The target is a SnoaL-like domain-containing protein from Hymenobacteraceae.

Target sequence: METLQISTDTILDHHLKAFRNNDLAELMKDYSAESEVWTPDGAVVGLEAIAAFYTYIFSLLPKEQFNLDIKQRIVKEHKAYLVWSTESPFINIPVGTDSFQISGDKIIWQSLAAHIIPK

Starting minibinder sequence: GSSSREVRALRREAFRFIFAFARVLVRAINAAAAGRSEELRRIFAENGLSEGRFASARRSLRRVHRLEEDPARREYYRSLADNFEPILDLLQ

Co-folded model of the target and the binder:
Amino acid sequence: METLQISTDTILDHHLKAFRNNDLAELMKDYSAESEVWTPDGAVVGLEAIAAFYTYIFSLLPKEQFNLDIKQRIVKEHKAYLVWSTESPFINIPVGTDSFQISGDKIIWQSLAAHIIPK
Amino acid sequence: GSSSREVRALRREAFRFIFAFARVLVRAINAAAAGRSEELRRIFAENGLSEGRFASARRSLRRVHRLEEDPARREYYRSLADNFEPILDLLQ
Repeated sequence: METLQISTDTILDHHLKAFRNNDLAELMKDYSAESEVWTPDGAVVGLEAIAAFYTYIFSLLPKEQFNLDIKQRIVKEHKAYLVWSTESPFINIPVGTDSFQISGDKIIWQSLAAHIIPK
Repeated sequence: GSSSREVRALRREAFRFIFAFARVLVRAINAAAAGRSEELRRIFAENGLSEGRFASARRSLRRVHRLEEDPARREYYRSLADNFEPILDLLQ
């Protein structure tokens, strides 16, 4: 076992904690210049674009005013899968999914889709 | 009262814009990062987000911010307005 090996679970835990706290700076520590987030509307590539993406997502999920309910969590080797829901004063997302590929301590690829219902 | 009705109407207008923007969020971010202002305008126009709708949404967010009495909601609307200002600047 490598003493410097960071588990996929550890990265995912950090990611979810940062997201629950609406903490963009901490969330962005999970990404690198090579990271891509694929969405139904296209790919978000690199640190600047990913930060902008989450800035606008967090506009709909204000700090301390939304929940995050994890309905499914699968972690195997360097991959992870989440099914989740969230609700804020402005939107309801009854189902969202993410897939992740981890390299080292970074998310190098992520797929994200959510069903967003305005309130 | 009329002030409550006004706040609800302003919220509805601003939220309609924000939700429409979310549908094109990724394409808008990519166009803006590349400095492609004409593409950004086209993307918005195709989705009902004309410069007039942008200006109206900005005014609505600013007015809701001033009229909202709950501090947490006031801060939220201020943050929304700040987040959309750079996009509106690119359209000019």

All structures here are predicted, and every statement about binding comes from assessing those computed interfaces, not from measurement.

The first variant swaps R23W in the binder's helix 1, and predicted binding is much weaker. R23 only grazes the target's D41, and with tryptophan the model cannot place the binder reliably. A bulky aromatic ring may be a poor neighbour for this acidic loop residue.

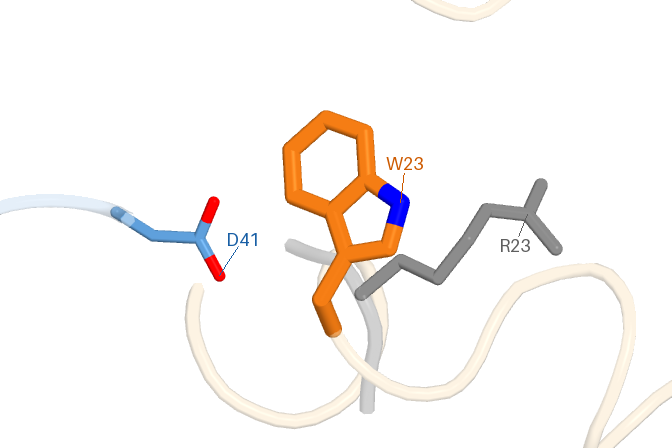
R23W beside target D41, with the variant laid onto the earlier pose, the old side chain in gray, the new one in orange and target residues in blue. Each close-up shows one of several predicted models, with close polar atoms joined by dashes; the discussion ignores those that don't recur across predictions.

With V26N in helix 1, the starting design becomes less likely to bind, by the model. V26 nestles against the target's T39, D41, G42, V44 and F53, whereas the variant has no dependable pose. Burying a polar amide in this partly hydrophobic patch is probably costly.

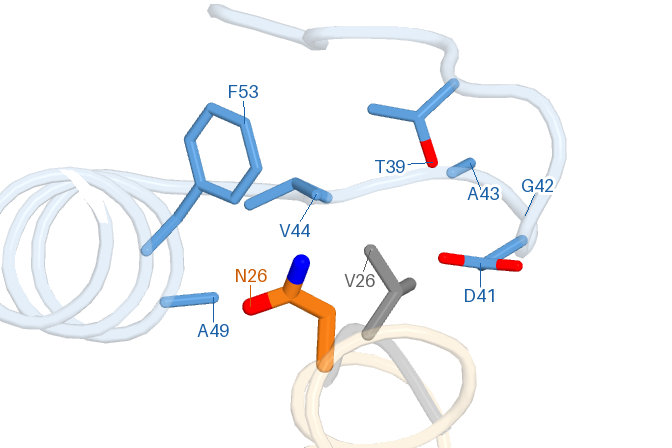
V26N among target T39, D41, G42, V44 and F53.

The swap I87L in helix 4 leaves predicted binding about the same. Both side chains rest on the target's Y56, so an equally large hydrophobic residue seems to serve. The starting design remains the best so far.

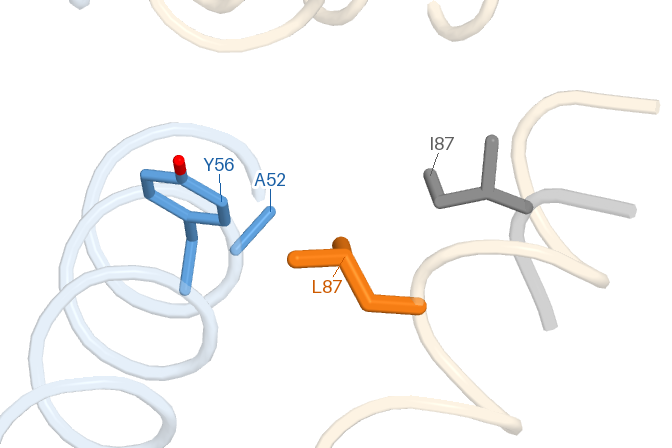
I87L near target A52 and Y56, with the old binder laid onto the new pose.

For L25F in helix 1, the predicted effect is negative. L25 lies against the target's F53 and Y56, and the variant's placement is uncertain. There may be too little room for another ring beside those aromatics.

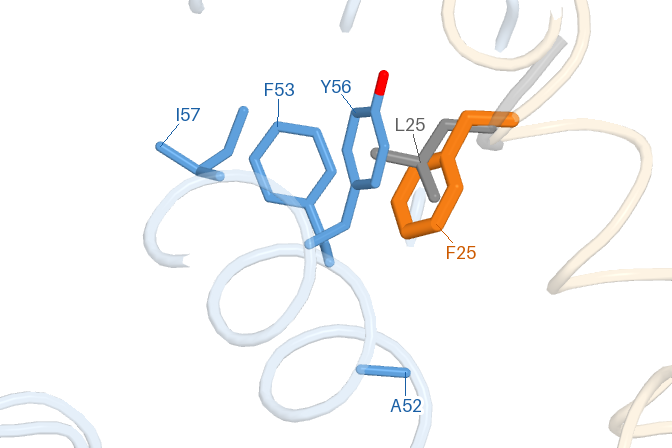
L25F with target A52, F53, Y56 and I57.

Combining N30D in helix 1 with L80Q in helix 4 weakens predicted binding. The variant has no reliable pose to compare with the original, where N30 hydrogen bonds to the backbone of target A43 and L80 touches target S59. Aspartate cannot donate a hydrogen bond as asparagine can, and glutamine is more polar than leucine, so either swap could be responsible.

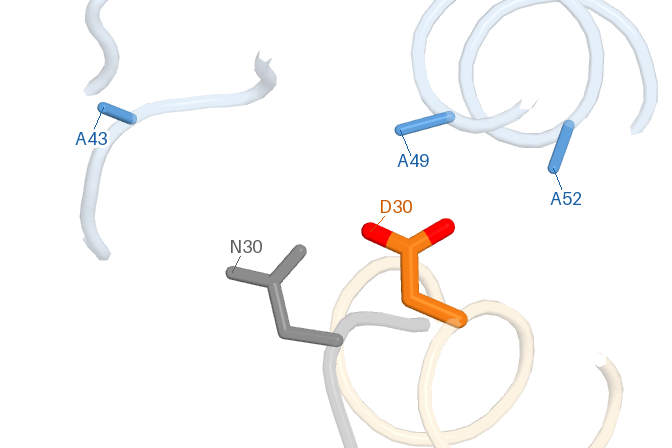
N30D near target A43, A49 and A52, with the variant laid onto the earlier pose.

Y77Q in helix 4 makes binding less likely, by the model. Y77 leans on the target's F90, and with glutamine no clear binding mode emerges. The loss of ring-to-ring packing is a plausible cause.

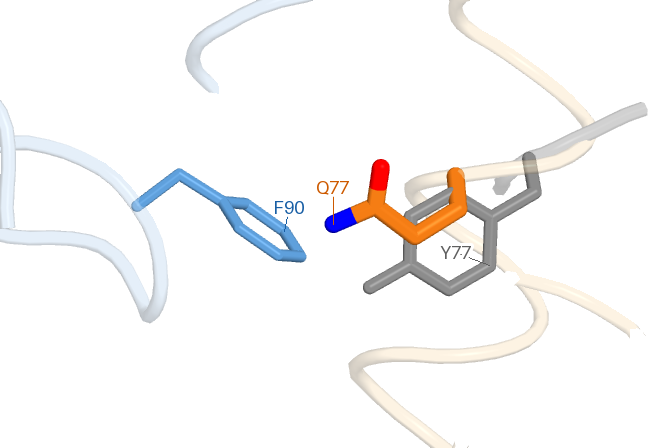
Y77Q beside target F90.

Predicted binding is weaker when F15I and N30H are made together in helix 1. F15 covers the target's L60 and F90, while N30 bonds to the A43 backbone. Isoleucine may not reach as far, and histidine may misplace the hydrogen bond, but the pose is uncertain and the two effects cannot be separated.

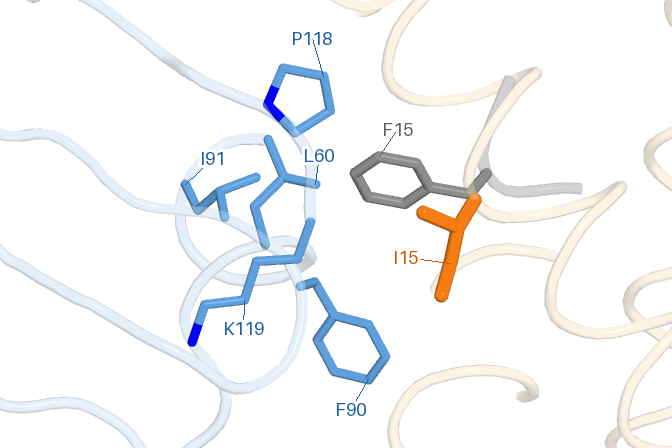
F15I near target L60, F90, I91 and P118, with the variant laid onto the earlier pose.

The swap V26P has a negative predicted effect. Valine's fit against the target's strand residues and F53 gives way to an unreliable placement. Proline lacks the backbone NH that a helix needs, so it may distort helix 1 as well as change the packing.

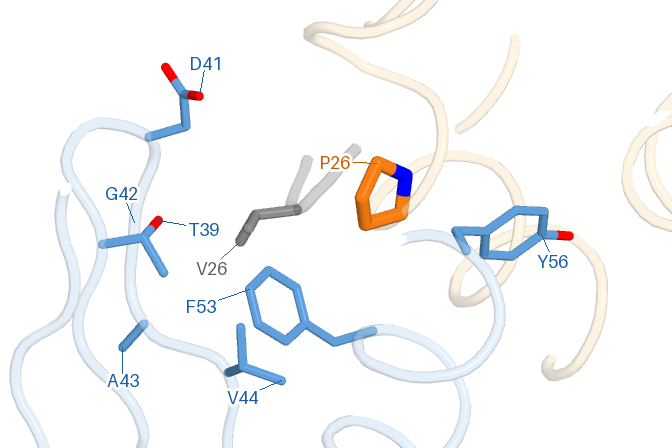
V26P among target D41, G42, V44 and F53, with the variant laid onto the earlier pose.

By the model, the I87V variant is less likely to bind. I87 touches target Y56, but the valine version does not settle into a dependable pose. Since leucine is tolerated here, valine may simply be too short.

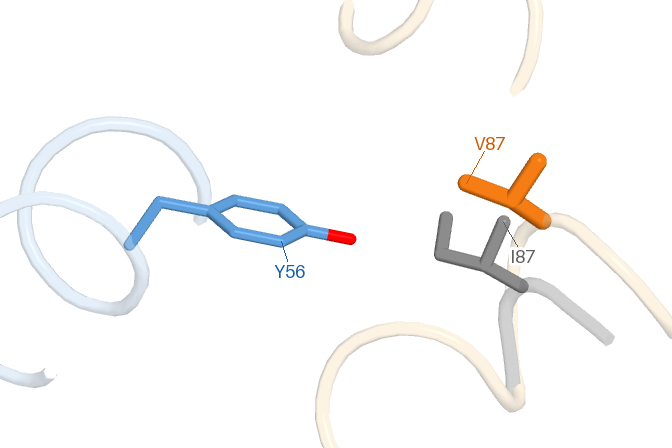
I87V beside target Y56.

Pairing F21T with R27Y in helix 1 gives weaker predicted binding. F21 rests on the target's Y56 and R27 just brushes D41, while the variant's pose is unresolved. Either the lost aromatic contact or the lost positive charge near D41 could matter, and neither swap is tested alone.

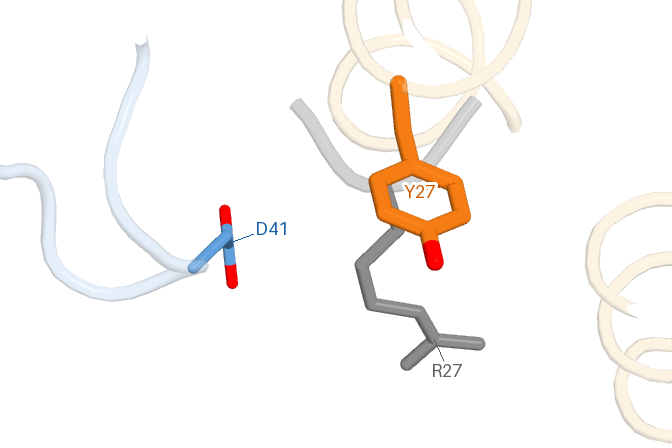
R27Y near target D41, with the variant laid onto the earlier pose.

The predicted effect of F19H in helix 1 is negative. F19 sits against the target's P118, and the model is unsure where the histidine variant goes. A smaller, more polar ring probably suits this nonpolar surface less well.

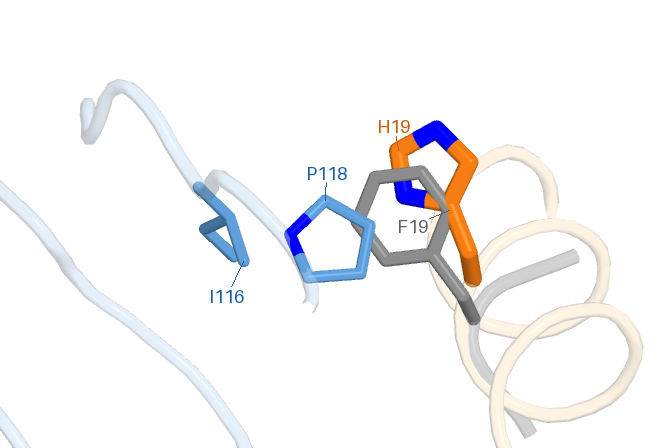
F19H with target I116 and P118.

With A33V in helix 1, predicted binding is stronger. A33 has no consistent contact with the target, but valine reaches E48. Its extra methyl groups seem to extend the packing along the target's helix. This variant becomes the best design so far.

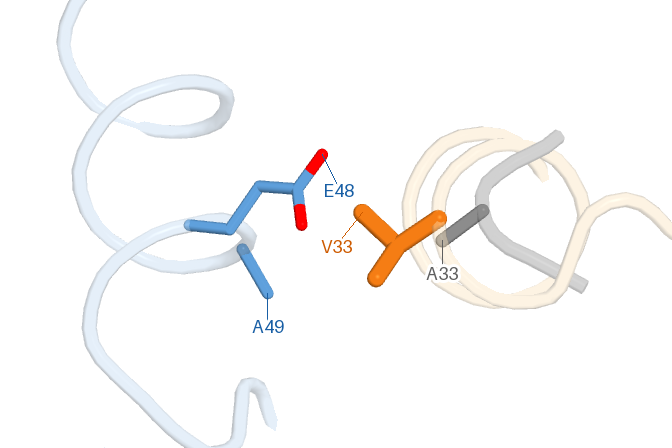
A33V beside target E48 and A49.

Adding S79R and N83I in helix 4 makes that design more likely to bind, by the model. S79 has no lasting contact, whereas R79 lies along the target's P62, Q65 and F90 and hydrogen bonds to Q65. N83 touches target T55 and has a backbone hydrogen bond with Y56 and another bond to S59; I83 instead packs against S59 and F90.

The binder also shifts. Its R11 gains a hydrogen bond to the backbone of target K119, F19 trades target L60 for I116, and V26 leaves target T39. Binder Y76 picks up P89 and loses its bond to the S59 backbone. Better coverage of F90 may explain the gain, though neither swap can be credited alone. Both are carried forward.

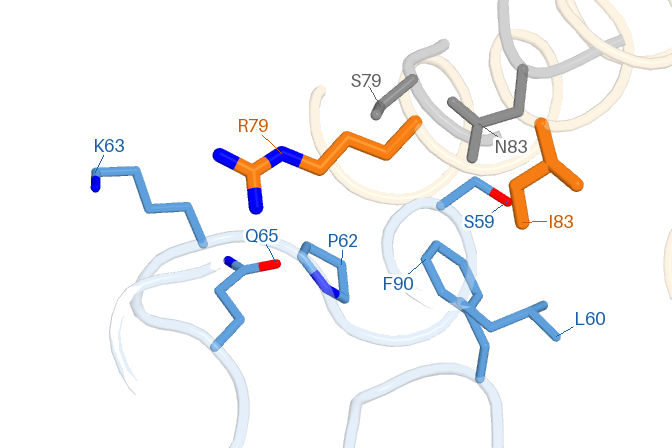
N83I and S79R near target S59, P62, Q65 and F90, with the old binder laid onto the new pose.

L25V, made on the best design so far, has a positive predicted effect. Leucine touches the target's F53 and Y56, while valine keeps only Y56, so the contacts alone do not explain the result. Given the outcome with phenylalanine, a smaller side chain may let helix 1 seat more comfortably. V25 is kept.

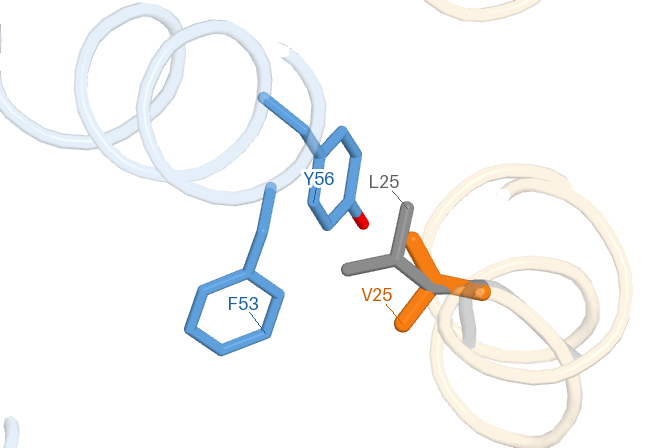
L25V with target F53 and Y56.

The swap P86R in helix 4 leaves the binder far less likely to bind, by the model. P86 rests on target Y56, whereas arginine forms a salt bridge with E48 in a shifted pose. Binder I18 gains Y56 and Y76 bonds to target N22, but F21 loses Y56, V26 loses V44 and Y76 loses P89. An exposed salt bridge apparently cannot make up for the lost packing.

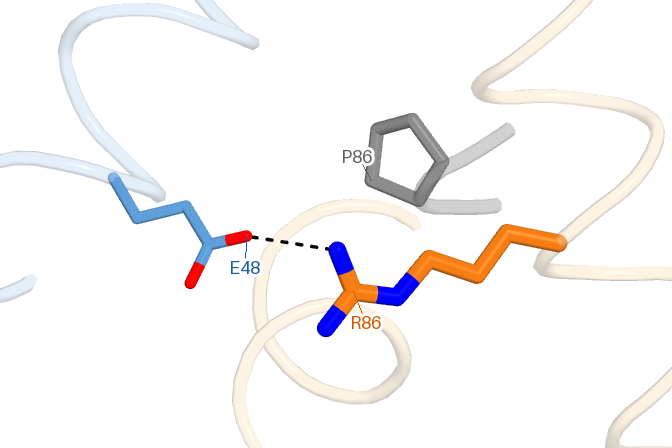
P86R and target E48, with the old binder laid onto the new pose.

Predicted binding is much weaker with F19L. F19 spans the target's I116 and P118, while leucine touches L60 and P118, and the binder moves. New contacts form, including binder I18 with Y56, Y76 with P62 and R79 with N22, but Y76 leaves P89 and both R79 and L80 leave F90. Together with the histidine result, this suggests a need for a large nonpolar ring.

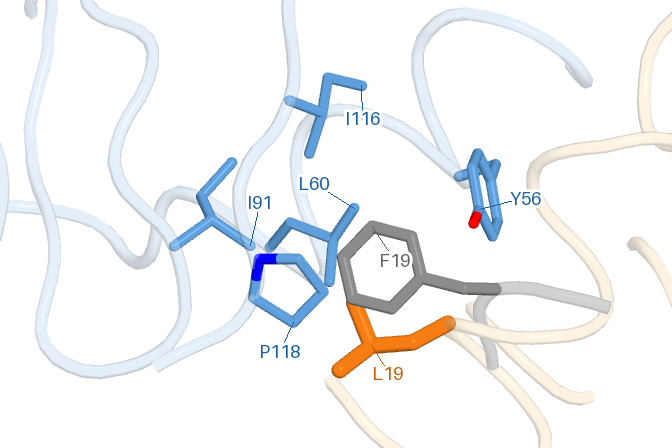
F19L among target L60, I91, I116 and P118.

For A22R in helix 1, the predicted effect is strongly negative. A22 only skims the target's D41 and Y56, while R22 packs against Y56 and makes a backbone hydrogen bond with it. In the altered pose, binder F15 gains L60, I18 gains Y56 and Y76 bonds to the S59 backbone. However, Y76 again loses P89, and R79 and L80 lose F90. The long side chain probably pushes the binder out of place.

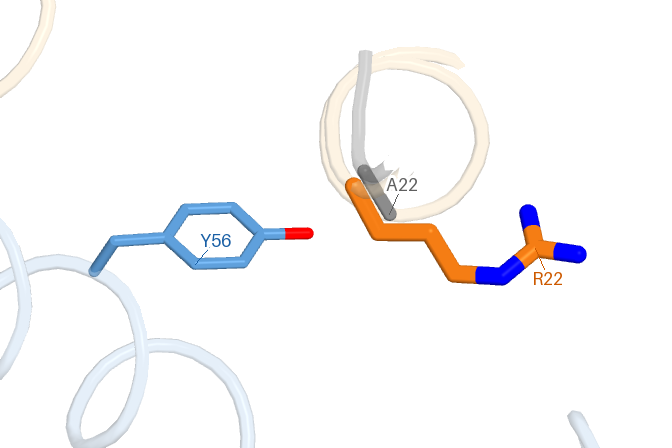
A22R beside target Y56.

The best design overall carries L25V, A33V, S79R and N83I. Its predicted binding is much stronger than that of the starting design, and its interface is modelled with confidence.

Final sequence: GSSSREVRALRREAFRFIFAFARVVVRAINAAVAGRSEELRRIFAENGLSEGRFASARRSLRRVHRLEEDPARREYYRRLADIFEPILDLLQ

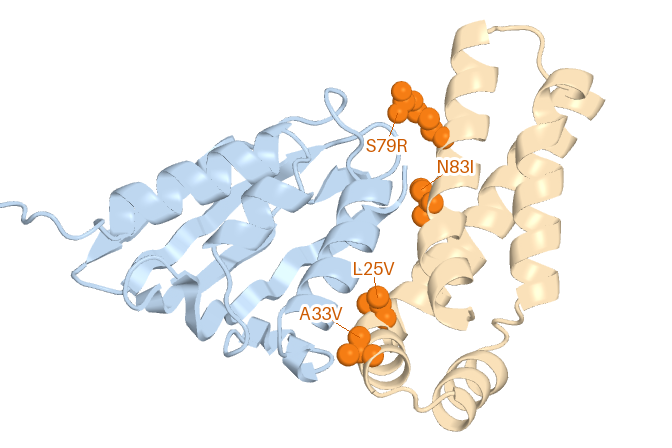
The final complex, with the target in pale blue, the binder in pale orange and the side chains that differ from the start as orange spheres.

The predictions favor a mostly hydrophobic face built from the binder's helices 1 and 4. Target Y56 is surrounded by binder F21, V25, P86 and I87, with a compact side chain preferred at 25 and isoleucine or leucine at 87. Binder V26, I29 and V33 supply aliphatic packing across target V44, F53, A49 and E48, and F19 provides a nonpolar ring for I116 and P118. Target F90 is covered by binder F15, Y76, R79, L80 and I83. The modelled hydrogen bonds include binder N30 to the A43 backbone, R79 to Q65 and R11 to the K119 backbone, although none is tested alone.

The predictions disfavor arginine at binder positions 22 and 86, bulky rings at 23 and 25, asparagine or proline at 26, histidine or leucine at 19, glutamine at 77 and valine at 87. In this series, a new salt bridge or hydrogen bond does not improve predicted binding when it comes with lost packing around the target's Y56, P89 or F90.